Mutating a minibinder against a Micrococcaceae nucleotidyltransferase domain protein

The target is a nucleotidyltransferase domain-containing protein from Micrococcaceae.

Target sequence: MIQAAKGTDLFIEFLSQRIGLWPLSPLQVTLFGSAARGDMGNRSDIDLLFIIPDGASDDLYERIADLAVEAYGLTGNDVRPMTYEAAEVHVAPIFDSITSEGIHVYGDEGWLRRRLAGKTAA

Starting binder sequence: SAEEEPRKIDEILSRYLNILMEGLVALRAFLEAEGASKEDSEKVLKAFKVGVMKGAREALKEAQQ

Co-folded model of the target and the binder:
């Protein structure tokens, strides 16, 4: 009954610690979807937004793939990274959902909000 | 709130992780059966992982259209 919430907290700590060891950092990593809403069951999908620098090296993409594979092995849940390079981020319905319900994992917690708002700052 | 598109994006993302996982298992088994060196195997596996991740990114862009 309480185990899903405890599992989510431990999982977020695992992700943050792993990503923090990478030689190249994503700009923002955010948990979203059903896991962020507290529906973290044994078979729930785990959705992760990765906002990464423009022109990110293949090494960063490989680390994201390896993290998803490792996390699946540890949790038994499908882990679904959604990767955007910074310049690709535009207003879209998915980002409204992530902004509303997402749980911060790593990096700059405000990056997405500022990017979506910054198009109006000019 | 009731977003009409987040479920479709989630479905697409789920499909590519399944392909990544199944593909890695099959590719490792193939490389081992062919007697590929550890070094060559790691290069091939890296290329596959990167290709899947970049392909998923392209699919996401199309789903946002």
């Amino acid at each position: 009954m309480i185990q899903a919430a405890k599992g989510t907290d431990l999982f977020i700590e695992f992700l943050s610690q792993r990503i923090g060891l990478w030689p190249l950092s994503p700009l923002q990593v955010t948990l979203f979807g059903s896991a962020a809403r507290g529906d973290m069951g044994n078979r729930s999908d785990i959705d992760l937004l990765f906002i990464i620098p423009d022109g990110a090296s293949d090494d960063l993409y490989e680390r994201i793939a390896d993290l998803a594979v490792e996390a699946y092995g540890l949790t038994g849940n499908d882990v679904r990274p959604m990767t955007y390079e910074a310049a690709e981020v535009h207003v879209a319905p998915i980002f409204d959902s992530i902004t509303s319900e997402g749980i911060h994992v790593y990096g700059d917690e405000g990056w997405l909000r500022r990017r979506l708002a910054g198009k109006t700052a000019a | 709130s009731a977003e009409e598109e987040p479920r479709k994006i989630d479905e697409i993302l789920s499909r590519y992780l399944n392909i990544l996982m199944e593909g890695l298992v099959a590719l490792r088994a193939f490389l081992e059966a062919e007697g590929a060196s550890k070094e060559d195997s790691e290069k091939v596996l890296k290329a596959f992982k990167v290709g899947v991740m970049k392909g998923a990114r392209e699919a996401l862009k199309e789903a946002q259209q």

All structures here are predicted, and the binding outcomes are computed from them rather than measured.

The starting design is the first incumbent, the best binder so far, against which a step is judged. Step 1 makes the binder mutation Q64→M, where the glutamine on helix 2 only grazes the target's Y84, A92 and I94. Q64→M is expected to leave binding as is. The methionine rests against target I94, apparently to little benefit, and the incumbent stays.

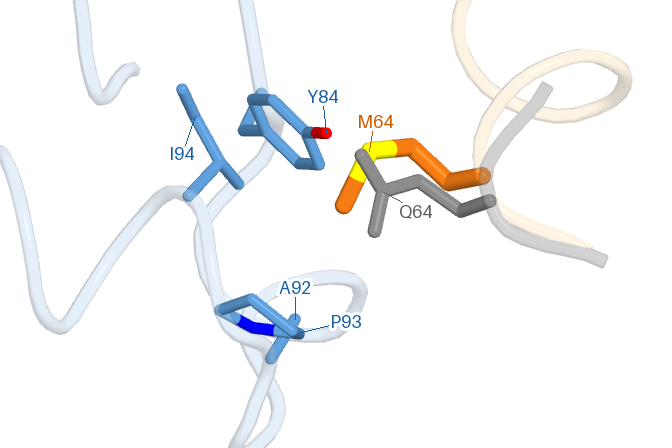
Q64→M near target Y84, A92, P93 and I94, with the old side chain gray, the new one orange and target residues blue. Here and below, any dashes link polar atoms that lie close in one sampled model; the text goes by what most predictions agree on, which may be fewer bonds.

Step 2 pairs S1→K with M53→D. The binder's S1 has no lasting target contact, while M53 nestles among the target's Y61, I64, A65 and P81. Relative to the incumbent, the pair makes a far poorer predicted binder. The variant cannot be placed reliably on the target. Burying a charge among nonpolar groups is costly, so the aspartate is the likelier cause, though it is not tested alone.

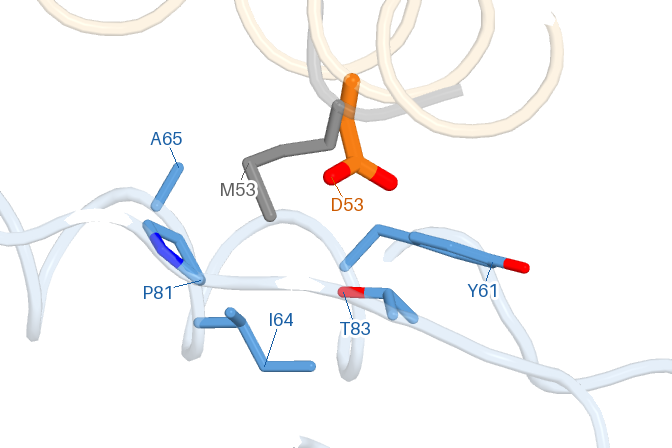
M53→D laid onto the earlier pose, with target Y61, I64, A65, P81 and T83.

Step 3 tries E3→D at the start of helix 1, where the glutamate makes no regular contact with the target. If E3→D is introduced, predicted binding stays about the same. The aspartate keeps the charge and is equally uninvolved, and it is not kept.

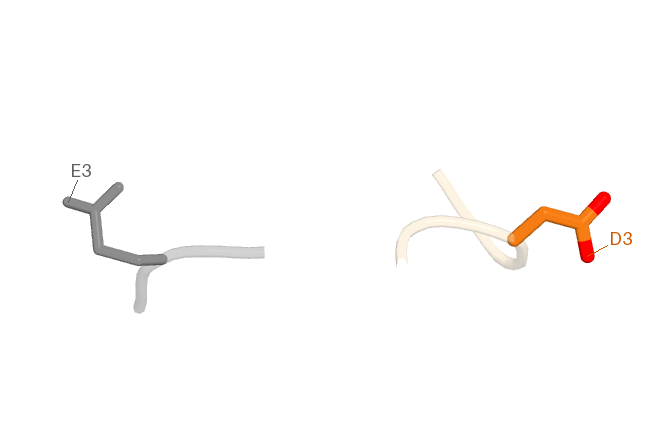
E3→D, with the old binder laid onto the new pose and no target residue near enough to draw.

Step 4 combines S14→A and R57→T. The serine brushes the target's D78 and R80. The arginine hydrogen-bonds to target Y61, lies against T83 and E88, and forms salt bridges with E85 and E88. The computed call is no difference. The alanine just reaches target D78, while the threonine meets M82 and hydrogen-bonds to T83's side chain and backbone. Binder K61 also gains a hydrogen bond to that backbone, so the new bonds may offset the lost salt bridges. The incumbent stands.

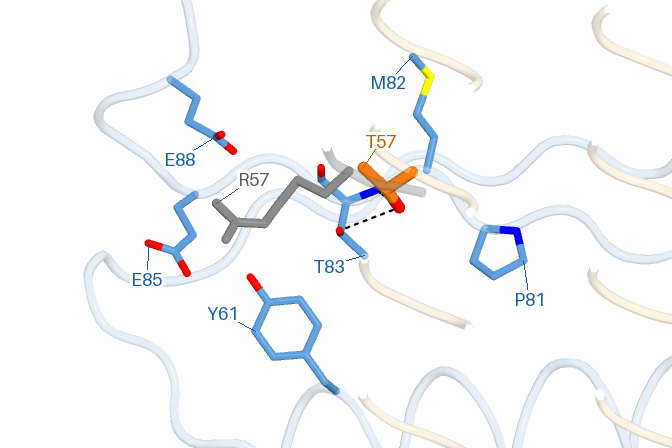
R57→T with target Y61, P81, M82, T83, E85 and E88.

Step 5 makes L17→S and Q64→L. The leucine on helix 1 sits against the target's V79, and the glutamine makes its light contacts around target Y84. Together they are expected to weaken binding. The serine hydrogen-bonds to the backbone of target P81 and the new leucine hardly engages, while binder M53 loses target I64 and binder L60 loses M82. A small polar residue at 17 may be poor compensation for lost hydrophobic bulk, although either mutation could contribute.

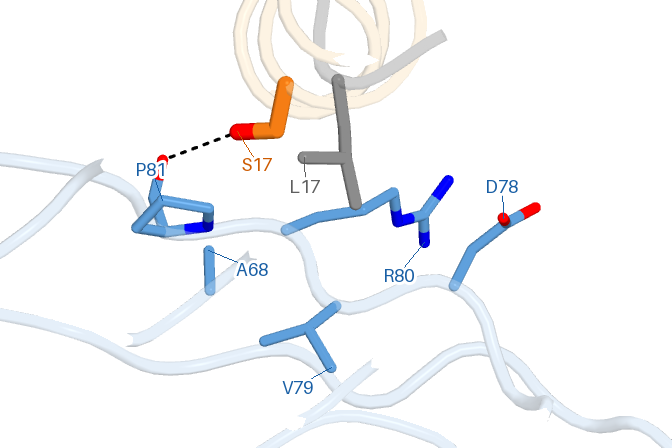
L17→S with target A68, D78, V79, R80 and P81.

Step 6 joins S14→A to M53→Q, changing the serine beside target D78 and R80 and the methionine in the nonpolar pocket. Against the incumbent, this makes a poorer binder in the prediction. The alanine skims target R80. The glutamine touches Y61 and hydrogen-bonds to its backbone, but gives up I64, A65 and P81. Since S14→A also appears in the neutral step 4, suspicion falls on the polar amide in a greasy site.

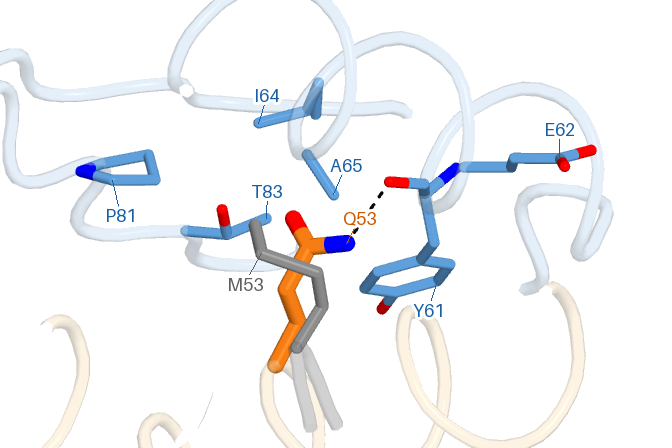
M53→Q with target Y61, E62, I64, A65, P81 and T83.

Step 7 tests M53→Y alone, again replacing the contacts with target Y61, I64, A65 and P81. With this mutation, modelled binding weakens sharply. No trustworthy complex emerges. The pocket probably cannot accommodate a large, rigid ring with a hydroxyl at its tip.

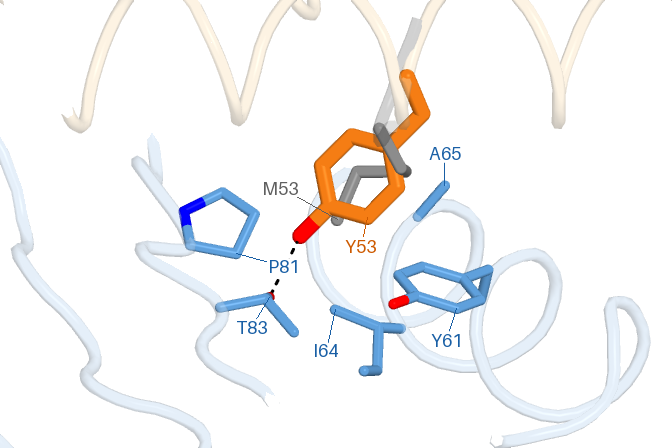
M53→Y with target Y61, I64, A65, P81 and T83.

Step 8 introduces L17→F and K49→R. The leucine touches target V79, and the lysine lies along the target's E62, A65 and D66, forming salt bridges with both acids. The predicted call is far worse. The binder's placement becomes uncertain, leaving no contacts to interpret. Both mutations preserve chemical character while adding bulk, and this step cannot tell their effects apart.

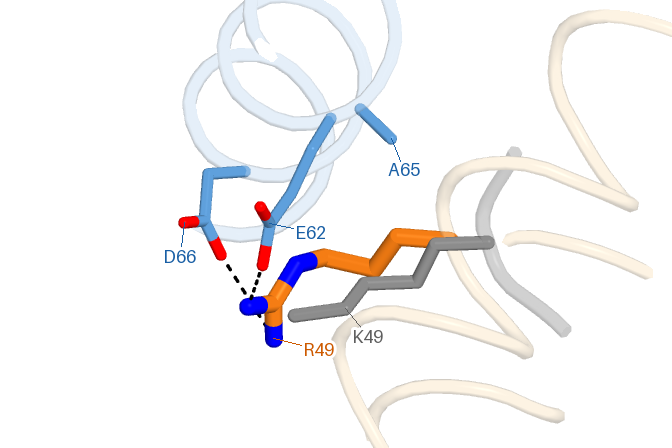
K49→R with target E62, A65 and D66.

Step 9 makes K46→H and R57→W. The lysine leans on the target's D58 and E62 and pairs with D59, while the arginine bridges to target E85 and E88. The mutations are expected to weaken binding greatly, and no dependable pose is found. Both remove positive charge facing an acidic surface, but step 4 tolerates that at 57, so the size of the tryptophan may matter more.

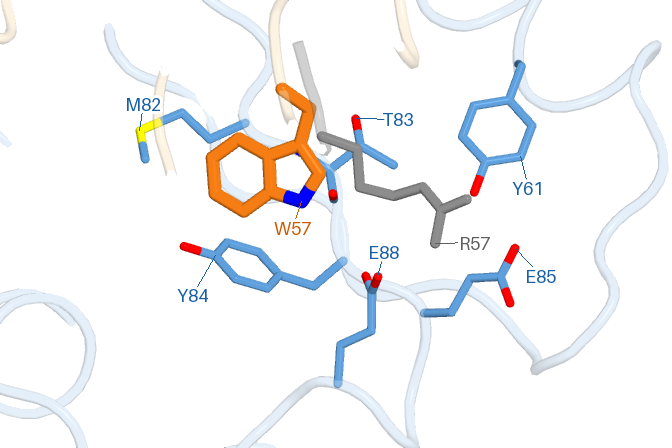
R57→W with target Y61, M82, T83, Y84, E85 and E88.

Step 10 tries V50→R, replacing a valine tucked against the target's D58, Y61 and E62. Compared with the incumbent, V50→R makes a much poorer predicted binder. The model finds no convincing way to dock it. Although acids lie nearby, a long arginine probably does not fit where a compact valine holds the helices close.

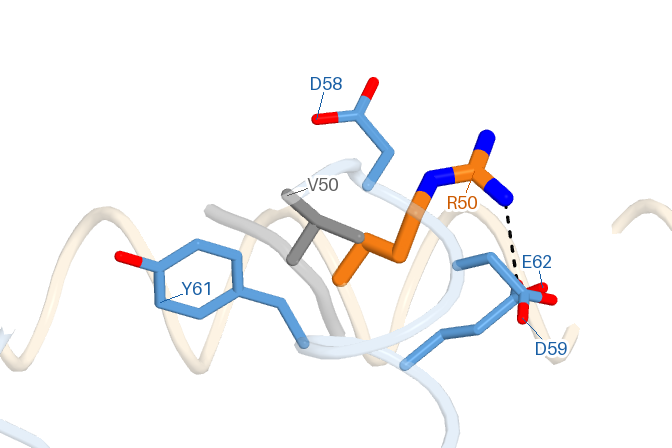
V50→R with target D58, D59, Y61 and E62.

Step 11 pairs E3→K, at a position clear of the target, with L17→E, at the leucine touching target V79. If both are introduced, binding is predicted to weaken. The lysine stays out of contact, while the new glutamate loses V79 and sits close to the target's D78. Lost hydrophobic contact and repulsion between the two acids are plausible causes.

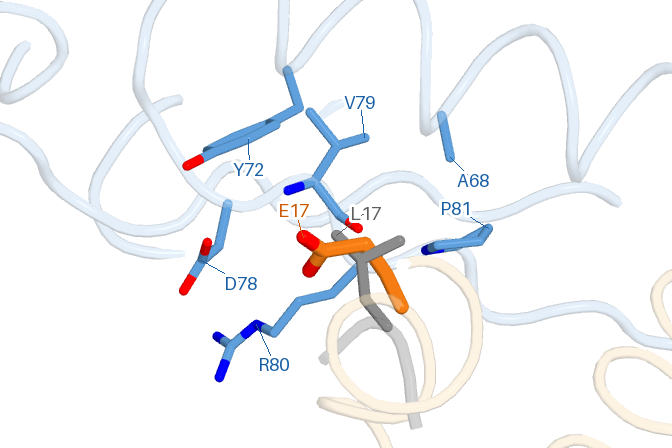
L17→E with target A68, Y72, D78, V79, R80 and P81.

Step 12 combines D10→L and L60→K. The aspartate holds the target's R80 through a salt bridge and a backbone hydrogen bond, but lies near the like-charged D47. The leucine covers target M82 and Y84. The computed call is no difference. The new leucine loses touch with the target, perhaps shedding attraction and repulsion together. The lysine still covers M82 and Y84, presumably with its hydrocarbon stem. Neither is carried forward.

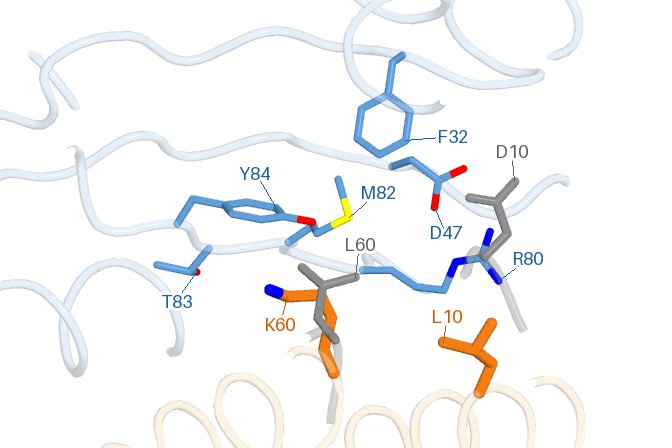
L60→K and D10→L with target F32, D47, R80, M82, T83 and Y84.

Step 13 makes L24→F on helix 1, where the leucine only just reaches the target's V69. L24→F is expected to weaken binding severely. The phenylalanine makes no stable target contact, and binder D10 loses its packing against target R80, as it also does in the neutral step 4. These changes do not explain so large a drop.

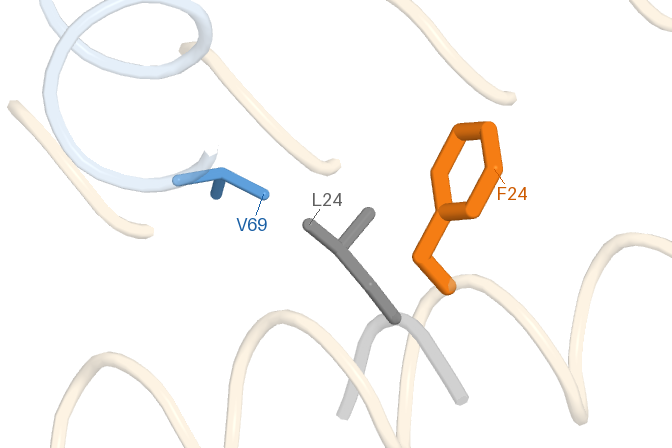
L24→F beside target V69.

Step 14 brings together S14→D and M53→I. The serine lightly touches target D78 and R80, and the methionine occupies the pocket of target Y61, I64, A65 and P81. Relative to the incumbent, the pair makes a far better predicted binder, and it becomes the new incumbent. The isoleucine keeps Y61, I64 and A65 and trades P81 for T83, while binder A2 and E5 now reach target P93. The aspartate lies near target D78, an unpromising match of charges. A snug fit by the branched, nonpolar isoleucine is thus the more natural explanation, but neither mutation is isolated.

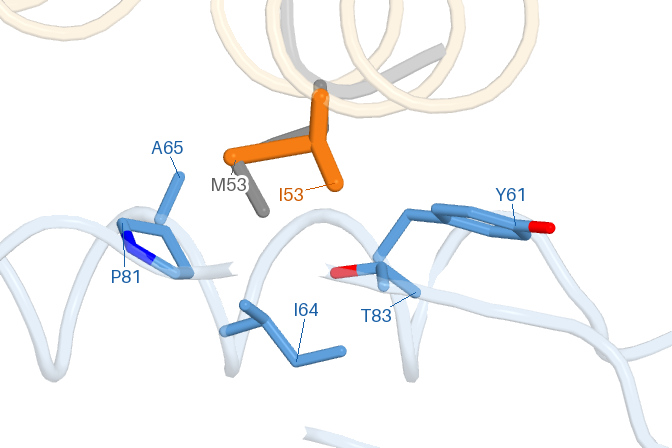
M53→I with target Y61, I64, A65, P81 and T83.

Step 15 adds L17→A and K49→Q to this incumbent. The leucine now rests on the target's D78 and R80, and the lysine still bridges to target E62 and D66. With both introduced, predicted binding falls steeply, and the complex can no longer be modelled with confidence. One mutation removes hydrophobic bulk and the other a well-paired charge, so either could be responsible.

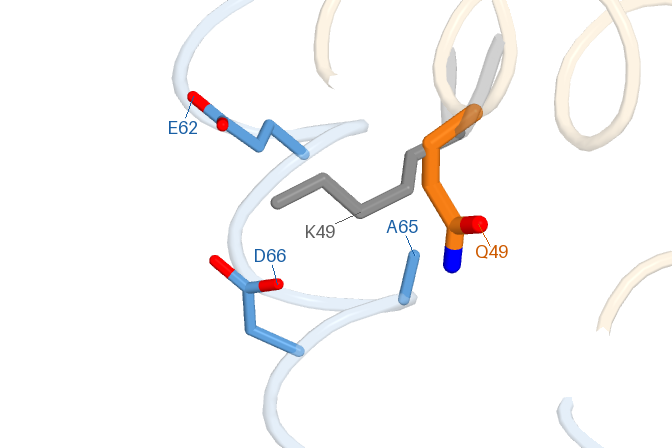
K49→Q laid onto the earlier pose, with target E62, A65 and D66.

Step 16 makes M21→E and R57→F. The methionine lies against the target's V69 and Y72, and the arginine engages target Y61, E85 and E88. The predicted call is far worse, with no reliable binding position. A charge facing a hydrophobic patch and a ring facing acids both look unfavorable. This is another poor result involving an aromatic at 57, again with a second mutation clouding the cause.

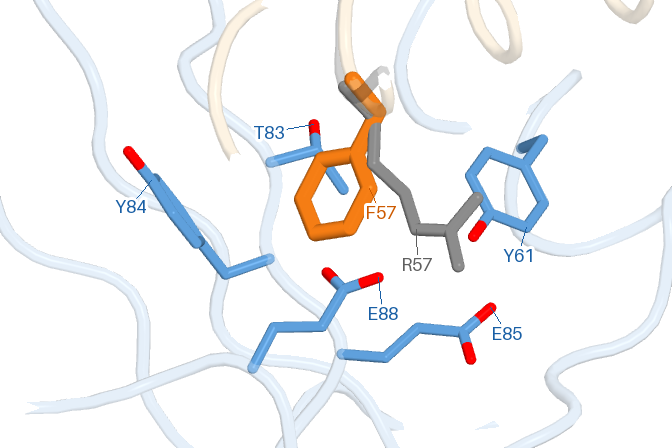
R57→F laid onto the earlier pose, with target Y61, T83, Y84, E85 and E88.

Step 17 tests L17→F alone, replacing the leucine that touches target D78 and R80. L17→F is expected to improve binding, and it joins the incumbent. The ring spans the target's Y72, D78, V79 and R80, although binder M21 loses Y72. The broader nonpolar surface probably fills this site more fully. That points to K49→R as the trouble in step 8, with the caveat that positions 14 and 53 have since changed.

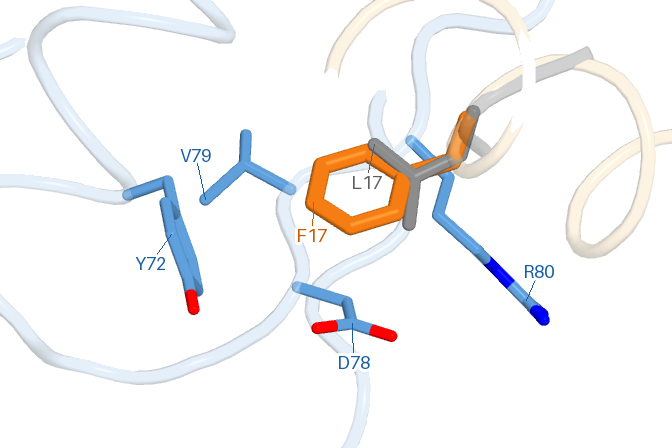
L17→F with target Y72, D78, V79 and R80.

Step 18 tries L20→V, shortening a side chain that sits against the target's A65 and V69. Set against the incumbent, it makes a far poorer binder in the model. The valine loses both contacts, seemingly too short to reach. Helix 1 gains others, including a salt bridge from binder D14 to target R80, but binder E5 and I9 lose their hold on target P93 and I94. The leucine may help seat the whole helix.

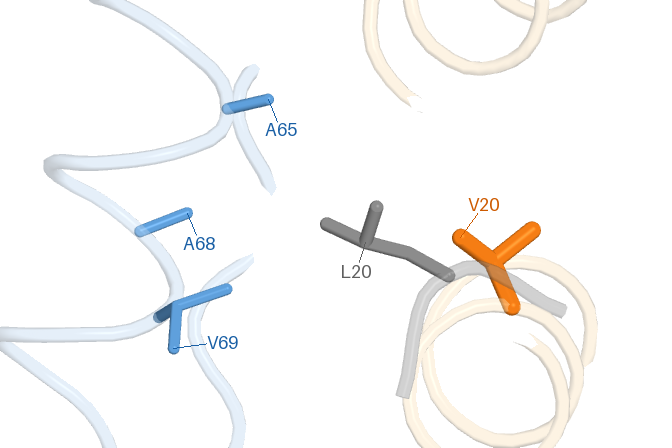
L20→V with target A65, A68 and V69.

Step 19 makes K46→Y, replacing the lysine that lies along target D58 and E62 and forms a salt bridge with D59. If K46→Y is introduced, predicted binding stays about the same. The tyrosine keeps D58 and E62 and hydrogen-bonds to D59's side chain and backbone, which may substitute for the salt bridge. The incumbent is unchanged.

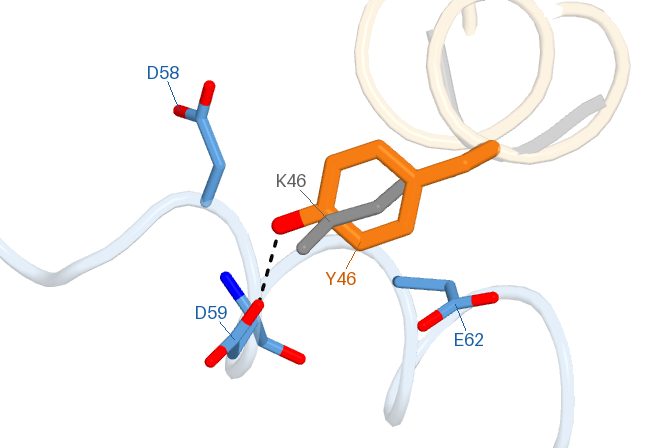
K46→Y with target D58, D59 and E62.

The best design overall is that of step 17. It carries S14→D, L17→F and M53→I, has a confidently modelled interface, and is predicted to bind far better than the start.

Final binder sequence: SAEEEPRKIDEILDRYFNILMEGLVALRAFLEAEGASKEDSEKVLKAFKVGVIKGAREALKEAQQ

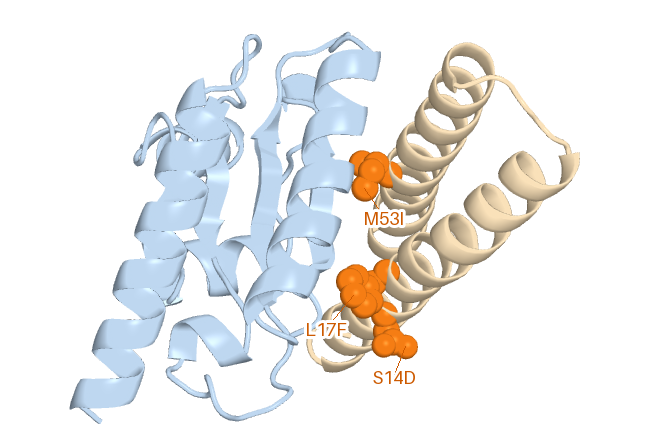
The final complex, with the target pale blue, the binder pale orange and side chains that differ from the start as orange spheres.

For this target, the predictions favor a closely fitted hydrophobic center. In the binder, that means a medium nonpolar residue such as I53 against target Y61, I64 and A65, an aromatic F17 across target Y72 and D78 to R80, a full-length L20 on target A65 and V69, and a compact V50 beside target Y61. Around this center, they support keeping binder K49 opposite target E62 and D66. Binder positions 46 and 57 seem able to use either salt bridges or hydrogen bonds, and positions 3, 10, 60 and 64 tolerate some change.

The predictions disfavor tyrosine at 53, arginine at 50, valine at 20 and phenylalanine at 24. On the weaker evidence of paired mutations, they also argue against polar residues at 53, small or acidic ones at 17, an acid at 21, aromatics at 57 and replacing the lysine at 49.